A helical minibinder against an NlpC/P60 family protein

The binder covers a patch of helix, strand and loop on the NlpC/P60 family protein of Lichenihabitans psoromatis, where hydrophobic side chains lie among charged ones. Structures and outcomes alike are computed, so every statement about binding rests on a predicted interface and none on a measurement.

Target: MLHDRTIPSNVALDRRPKRAGVLKACLGKPYRSGAVGPDAFDCFGLVTHLAGALHGITVPRDGAGILRARRIFASITMPVDGAIVIMGASERHVGLWLAPESVVIHAVERRGVVIDDLQTLLFSGFGRPRFFARR

Starting binder: MTKKEKKVLEAILKEADKLLNEYWKAFLDLKYNPKDPGDVEKFLAKVIRLLRKFISFVKKELKKL

Predicted structure:
Amino acid sequence: MLHDRTIPSNVALDRRPKRAGVLKACLGKPYRSGAVGPDAFDCFGLVTHLAGALHGITVPRDGAGILRARRIFASITMPVDGAIVIMGASERHVGLWLAPESVVIHAVERRGVVIDDLQTLLFSGFGRPRFFARR
Amino acid sequence: MTKKEKKVLEAILKEADKLLNEYWKAFLDLKYNPKDPGDVEKFLAKVIRLLRKFISFVKKELKKL
């Protein structure tokens, strides 16, 4: 077989990793109840969008559906990339775990789409986050 | 703290969220590129410095409450 020394480095530099591109497209987008992107998101709409775009996972859009979707999702203690993060005393707020960065991306009223670490979530009153992954 | 002072702090926090989002965009680019330009490194340093000073200030003001 031939030694093909065609260097794809310029192609690799011209093509951003899908992960970075998807995340950057969402960061800073406004919060809007019922929104699923691309121009705005609510917390469930963002998780649904990112789970699909980054991991190929279908996530129930309904917040009560996520809490009741234990047939599809299991509680986990060591969160994997793309784990669903459920927050708040009433478990009405959700985000997505970004394992390489050890942070949560979520859409928050009045803040829009932002990234917070676990310490910031605790100080902001989201309580102890709980992690769920597809079975 | 007065209602006016609280509104000013809330506005500053909103701007800090915008800056933090720009920090994350630049960081994601840096993480998935083998070499960053010097402008991105200078931007990240400015964002980190501003956010650290802002956090320290907000924490001090909140402790007074």

The 65-residue binder meets the target with its first helix. Binder Asp17 and Asp29 form salt bridges with target Arg111 and Lys24, and between them binder Trp24 rests on target Glu101, Val103 and Ile115. Each variant carries one or two swaps in the binder and is compared with the parent, the best design so far.

Variant 1. Assuming the binder acquires p.Leu28Lys, the complex is predicted to be less stable. Leu28, in the first helix, lies against target Leu23, and with lysine the binder cannot be placed reliably. A charge is probably costly against this hydrophobic neighbor.

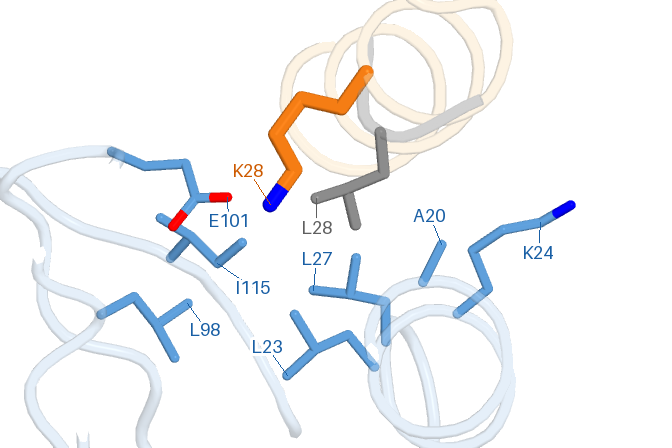
The p.Leu28Lys swap overlaid on the parent's pose near target Leu23 and Lys24, with the old side chain gray, the new one orange and target residues blue. In every panel, a dashed line is a polar contact in that particular model; the description keeps to bonds found in a majority of the models.

Variant 2. The p.Asp17Gly+p.Leu28Gln variant is one to drop, with weaker predicted binding. Glycine removes the carboxylate that pairs with target Arg111, and glutamine brings a polar amide to the position facing target Leu23. No dependable pose emerges, and either swap could be responsible.

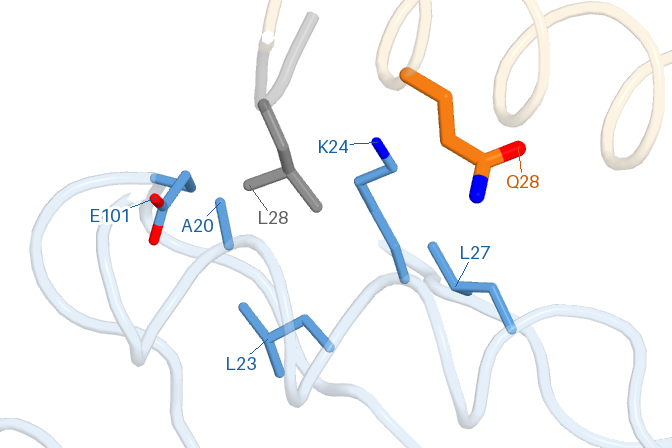
The p.Leu28Gln swap overlaid on the parent's pose near target Leu23 and Leu27.

Variant 3. p.Asn21Arg is a predicted loss for binding. Binder Asn21 hydrogen-bonds to the backbone of target Val113, on a strand, whereas the arginine variant has no convincing placement. The long, charged side chain may be too much for this spot.

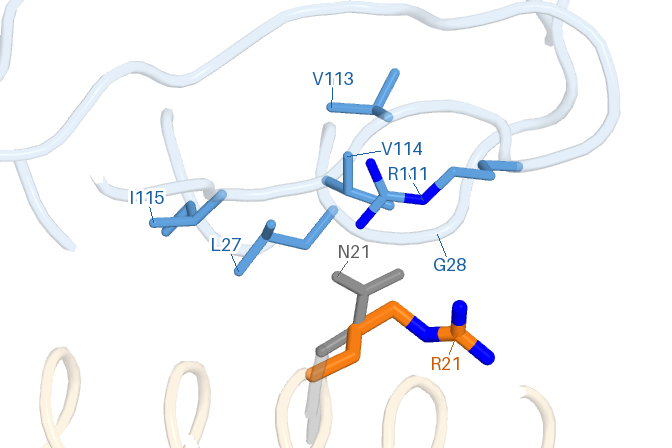
The p.Asn21Arg swap beside target Arg111, Val113 and Ile115.

Variant 4. Given p.Asn21Thr+p.Lys31Met, the binder is expected to bind the target far better. The pose shifts, and Thr21 sits against target Leu27 in place of asparagine's bond to target Val113. Met31 gives up lysine's contact with target Glu101 and finds no lasting partner. Threonine's small, partly nonpolar side chain plausibly suits the leucine, though neither swap is tried alone. This variant becomes the parent.

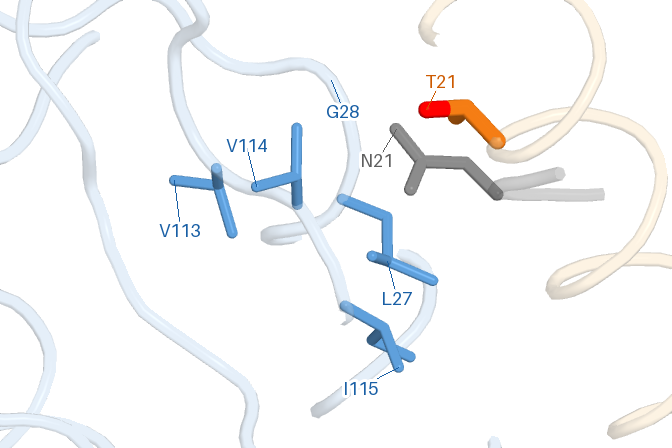
The p.Asn21Thr swap beside target Leu27 and Val113.

Variant 5. With p.Leu28Val+p.Tyr32Ile, the modelled complex is much less stable. In the parent, Leu28 touches target Leu23 and Lys24, while Tyr32, at the end of the first helix, covers target Ala20 and hydrogen-bonds to target Glu101. Two shorter, β-branched residues may fill this area poorly, and the pose becomes uncertain.

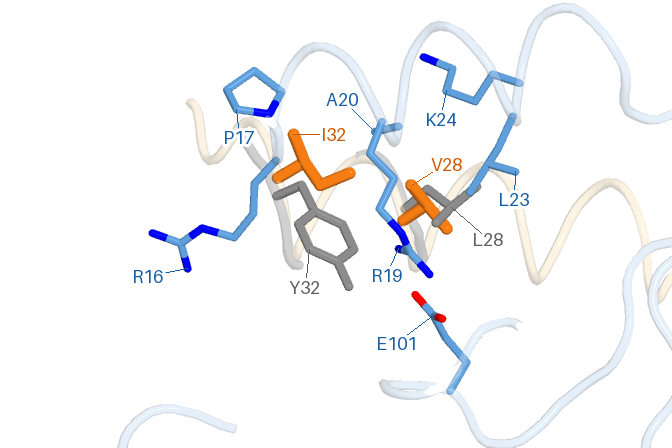
The p.Leu28Val+p.Tyr32Ile swaps overlaid on the parent's pose near target Ala20, Leu23 and Glu101.

Variant 6. The p.Leu20Ser variant is a keeper, predicted to bind better. Binder Leu20 has no persistent target contact, and serine only grazes target Ile115. Further along the helix, binder Leu28 gains a contact with target Ala20, so the smaller residue may help indirectly by letting the helix settle. Ser20 joins the parent.

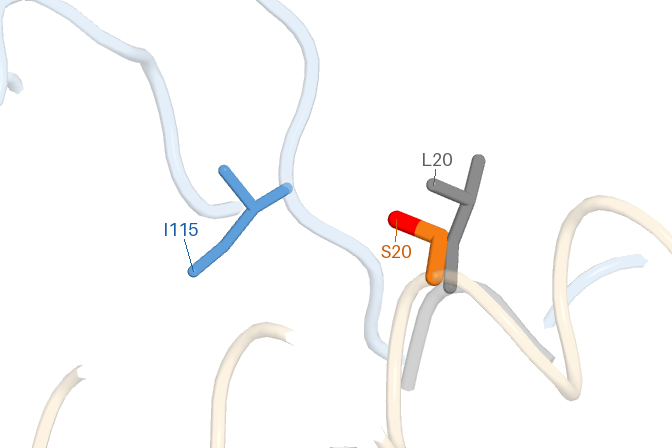
The p.Leu20Ser swap near target Ile115.

Variant 7. p.Asp17Tyr+p.Trp24Met is a large loss for computed binding. Tyrosine cannot form aspartate's salt bridge with target Arg111, and flexible methionine lacks the broad ring that spans target Glu101, Val103 and Ile115. The binder finds no reliable position, but the blame cannot be divided between the swaps.

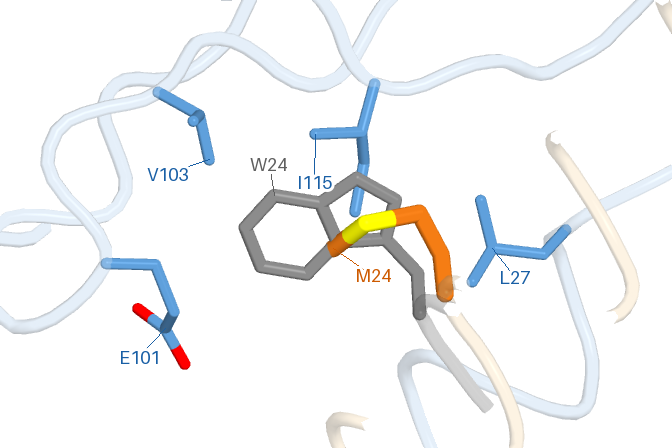
The p.Trp24Met swap beside target Glu101, Val103 and Ile115.

Variant 8. If the binder is given p.Arg52Lys, it is expected to bind about as before. Position 52 is on the second helix, where neither residue holds a target contact, and the positive charge is conserved. The parent keeps arginine.

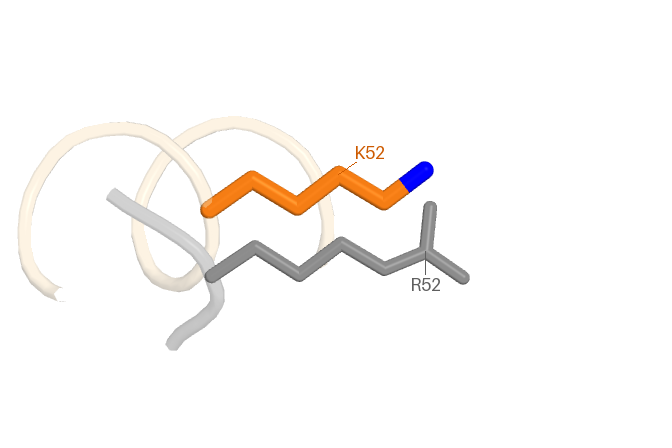
The p.Arg52Lys swap, with no target residue near enough to draw.

Variant 9. Assuming the binder acquires p.Lys25Gln, the predicted complex is less stable. Binder Lys25 lies along target Lys24 and Leu27. Glutamine stays against target Lys24 and adds a hydrogen bond to its backbone, but leaves the leucine. An extra hydrogen bond evidently does not guarantee a better prediction.

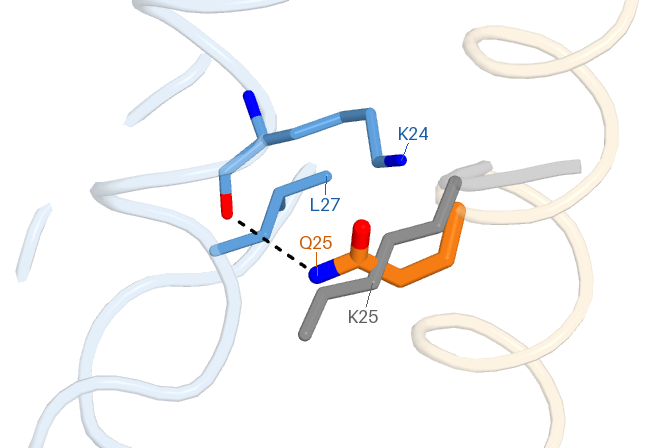
The p.Lys25Gln swap beside target Lys24 and Leu27.

Variant 10. The p.Lys25Glu+p.Tyr32Leu variant is dropped, since it is modelled to bind worse. The pose moves, and Glu25 merely brushes target Leu27, without pairing with target Lys24 despite their opposite charges. Leu32 reaches target Pro17, giving up tyrosine's contacts with target Arg16 and Ala20 and its bond to target Glu101. Both positions lose contacts, so both may contribute.

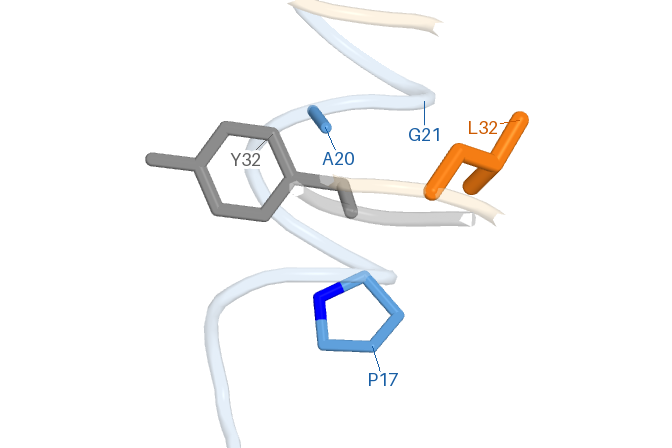
The p.Tyr32Leu swap near target Pro17 and Ala20, with the old binder overlaid on the new pose.

Variant 11. p.Ser20Met+p.Asp29Leu is a large predicted loss for binding. Leucine abolishes the salt bridge from binder Asp29 to target Lys24, and neither new residue keeps a regular target contact. Added packing between binder Asp17 and target Arg111 does not compensate. The lost charge pair is a likely cause, although methionine also returns bulk to a position where serine outperforms leucine.

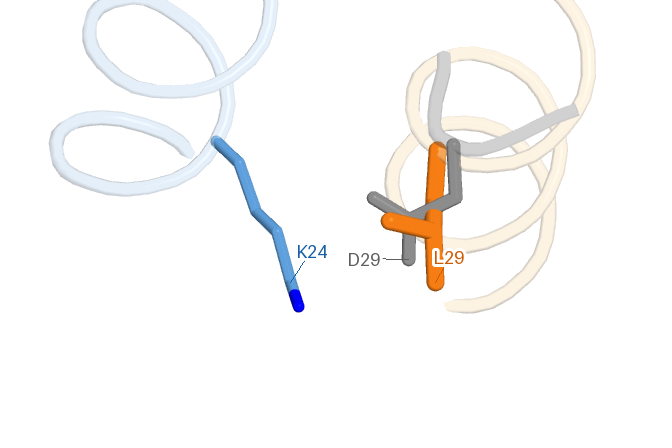
The p.Asp29Leu swap beside target Lys24.

Variant 12. Given p.Leu28Val, the binder is predicted to bind much as the parent does. Valine loses target Leu23 but still meets target Ala20 and Lys24, so a smaller hydrophobic residue seems sufficient. This points to Ile32, or the combination, in variant 5, although that parent lacks Ser20. Leu28 stays.

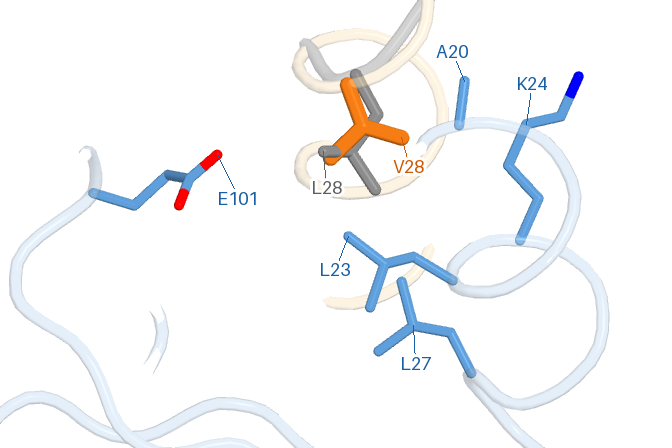
The p.Leu28Val swap beside target Ala20, Leu23 and Lys24.

Variant 13. With p.Phe27Met+p.Leu28Arg, the complex is computed to be far less stable. Binder Phe27 only skims target Glu101, whereas Leu28 nestles against target Ala20, Leu23 and Lys24. The variant has no trustworthy pose. A charge at 28 is the likelier culprit, as in variant 1, but methionine is not cleared.

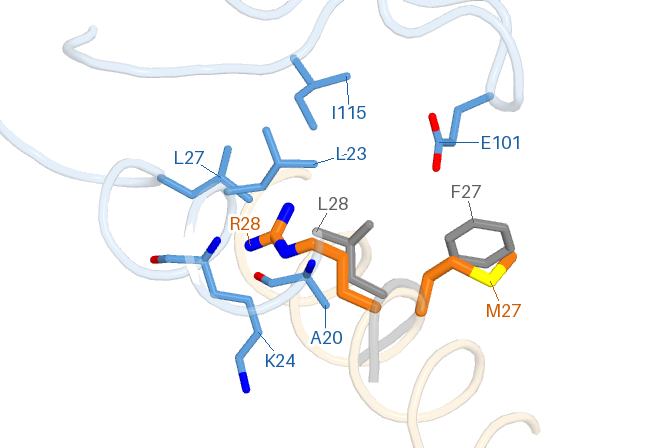
The p.Phe27Met+p.Leu28Arg swaps overlaid on the parent's pose near target Leu23, Lys24 and Glu101.

Variant 14. The p.Leu28Ala+p.Tyr32Phe variant is another to drop, with far weaker predicted binding. Alanine retains only target Ala20 of leucine's three partners. Phenylalanine touches target Pro17 and Ala20 but has no hydroxyl for target Glu101. The binder shifts, perhaps because two neighboring holds weaken together.

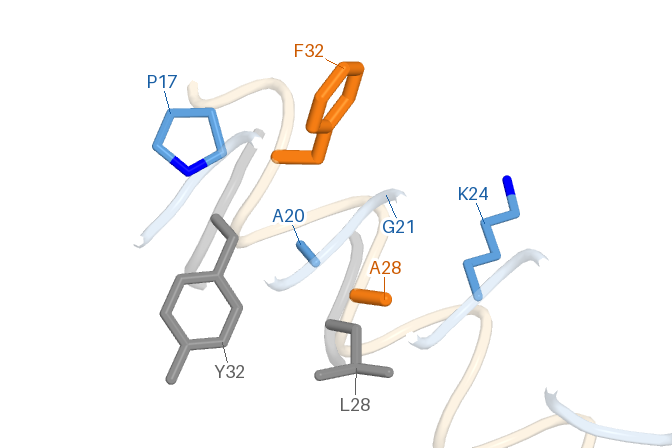
The p.Leu28Ala+p.Tyr32Phe swaps near target Pro17, Ala20 and Lys24, with the old binder overlaid on the new pose.

Variant 15. p.Asp17Gly+p.Tyr32Trp is a large loss for modelled binding. Trp32 keeps a hydrogen bond to target Glu101 and lies on target Arg19, Ala20 and Pro100. Binder Met31 gains target Pro100 and Glu101, while binder Leu28 trades target Ala20 for Glu101. Gly17, however, forfeits the salt bridge to target Arg111 and may loosen the helix. That could outweigh the new contacts, or the rearrangement around tryptophan could itself be unfavorable.

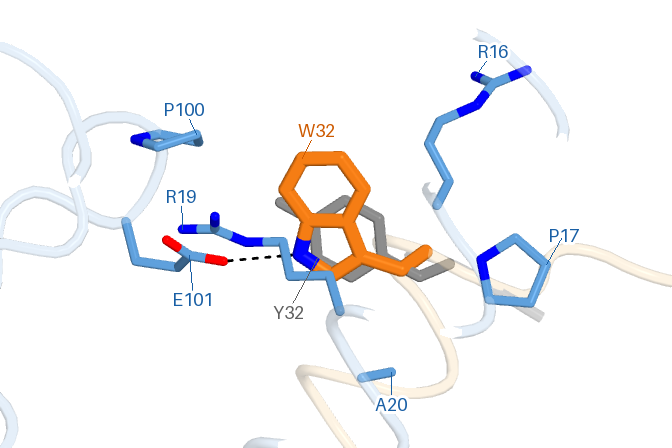
The p.Tyr32Trp swap beside target Arg19, Ala20, Pro100 and Glu101.

Variant 16. If the binder is given p.Lys25Ser, its expected binding hardly changes. Serine keeps target Lys24 and loses target Leu27, as glutamine does in variant 9. Neither the leucine contact nor the positive charge therefore seems essential here, and the contacts do not explain why glutamine fares worse. The parent retains Lys25.

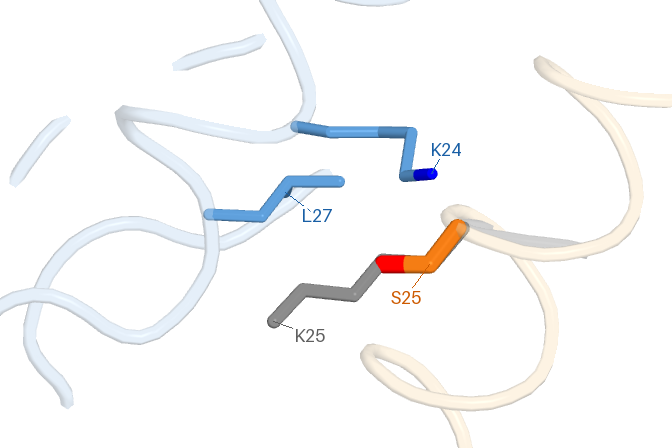
The p.Lys25Ser swap beside target Lys24 and Leu27.

Variant 17. Assuming the binder acquires p.Tyr32His+p.Lys35Arg, the complex is predicted to be about as stable as before. Histidine rests on target Pro17 and Ala20, without tyrosine's contact with target Arg16 or its bond to target Glu101. Binder position 35, in a loop, engages the target with neither residue. The hydrogen bond thus appears dispensable, at least with this polar ring. Neither swap is kept.

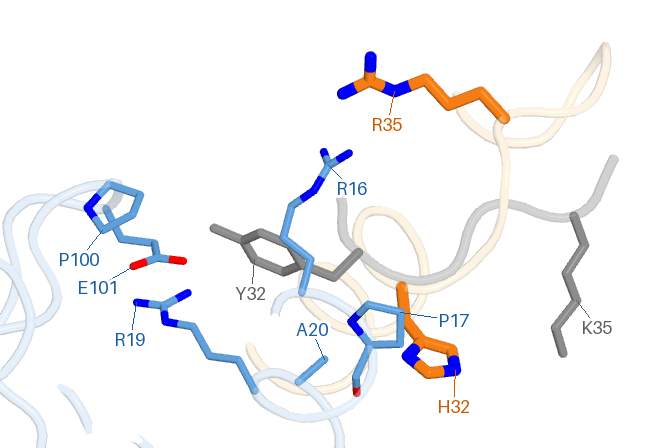
The p.Tyr32His+p.Lys35Arg swaps, with target Pro17, Ala20 and Glu101 drawn.

Variant 18. The p.Met31Lys+p.Leu44Gln variant is a keeper, with stronger predicted binding. Where Met31 has no stable partner, the restored lysine forms a salt bridge with target Glu101 and a hydrogen bond to the backbone of target Pro100. Position 44, on the second helix, makes no sustained target contact before or after. Lysine is the more plausible source of the gain, though it is not isolated, which also hints that Thr21 drives variant 4. Both swaps enter the parent.

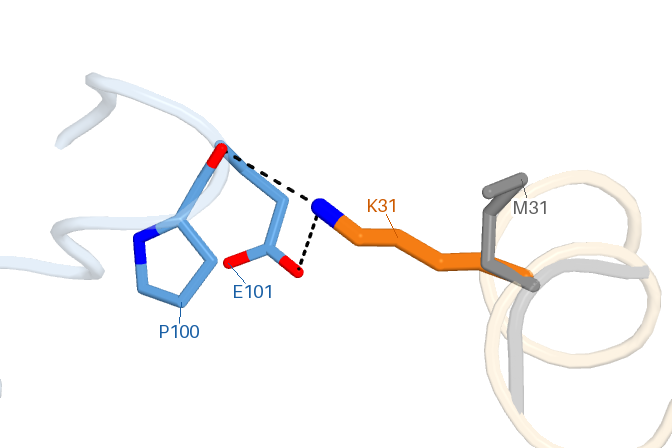
The p.Met31Lys swap beside target Pro100 and Glu101.

Variant 19. p.Leu19Phe+p.Lys59Glu is roughly binding-neutral in the prediction. The swaps lie on the first and second helices, and neither position holds a target contact with the old or new residue. That probably explains why added bulk and a reversed charge matter so little. The parent stands.

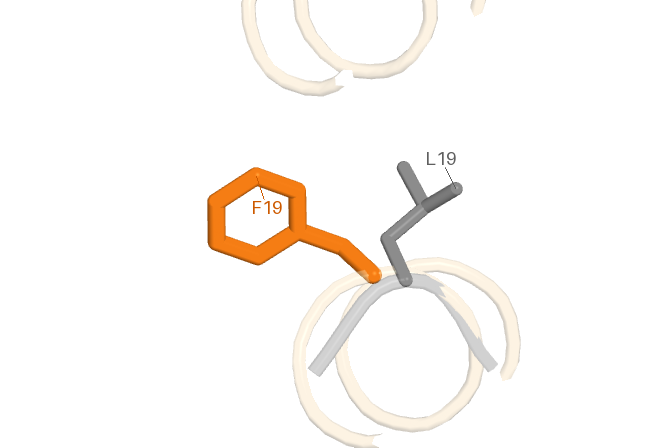
The p.Leu19Phe swap, with no target residue in drawing range.

The best design overall is variant 18, which differs from the start by p.Leu20Ser+p.Asn21Thr+p.Leu44Gln, position 31 having returned to lysine. Its interface is confidently modelled, and its predicted binding is far better than that of the starting design.

Final binder: MTKKEKKVLEAILKEADKLSTEYWKAFLDLKYNPKDPGDVEKFQAKVIRLLRKFISFVKKELKKL

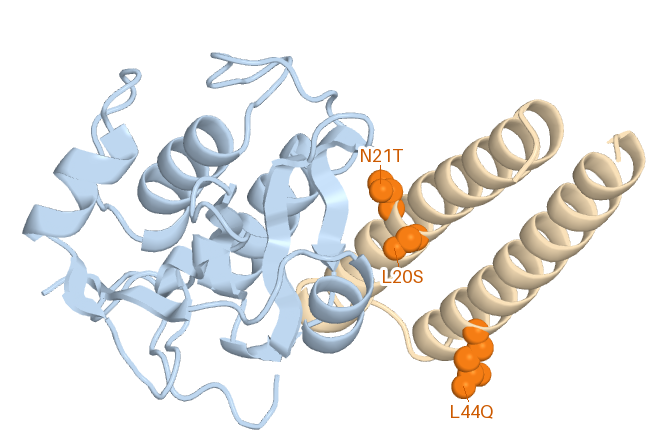
The final complex, with the target pale blue, the binder pale orange and the side chains that differ from the start as orange spheres.

For this target, the predictions favor a helix with a hydrophobic center and matched charges on either side. At the center, binder Trp24 covers target Glu101, Val103 and Ile115, while position 28 needs a nonpolar side chain, leucine or valine, against the target helix around Ala20. Small residues are preferred nearby, with serine at binder position 20 and threonine at 21, facing target Leu27.

The favored charge pairs are binder Asp17 with target Arg111, Asp29 with target Lys24, and Lys31 with target Glu101. The evidence for these, as for Trp24 and Thr21, comes from paired swaps. Binder position 32 suits tyrosine, which finally hydrogen-bonds to target Arg19 and Glu101, and appears to tolerate histidine. Position 25 accepts lysine or serine, and the swaps tried at 19, 35, 52 and 59 make little difference. The predictions argue against charged or polar residues at 28, arginine at 21, glutamine at 25, and giving up Trp24 or either interface aspartate.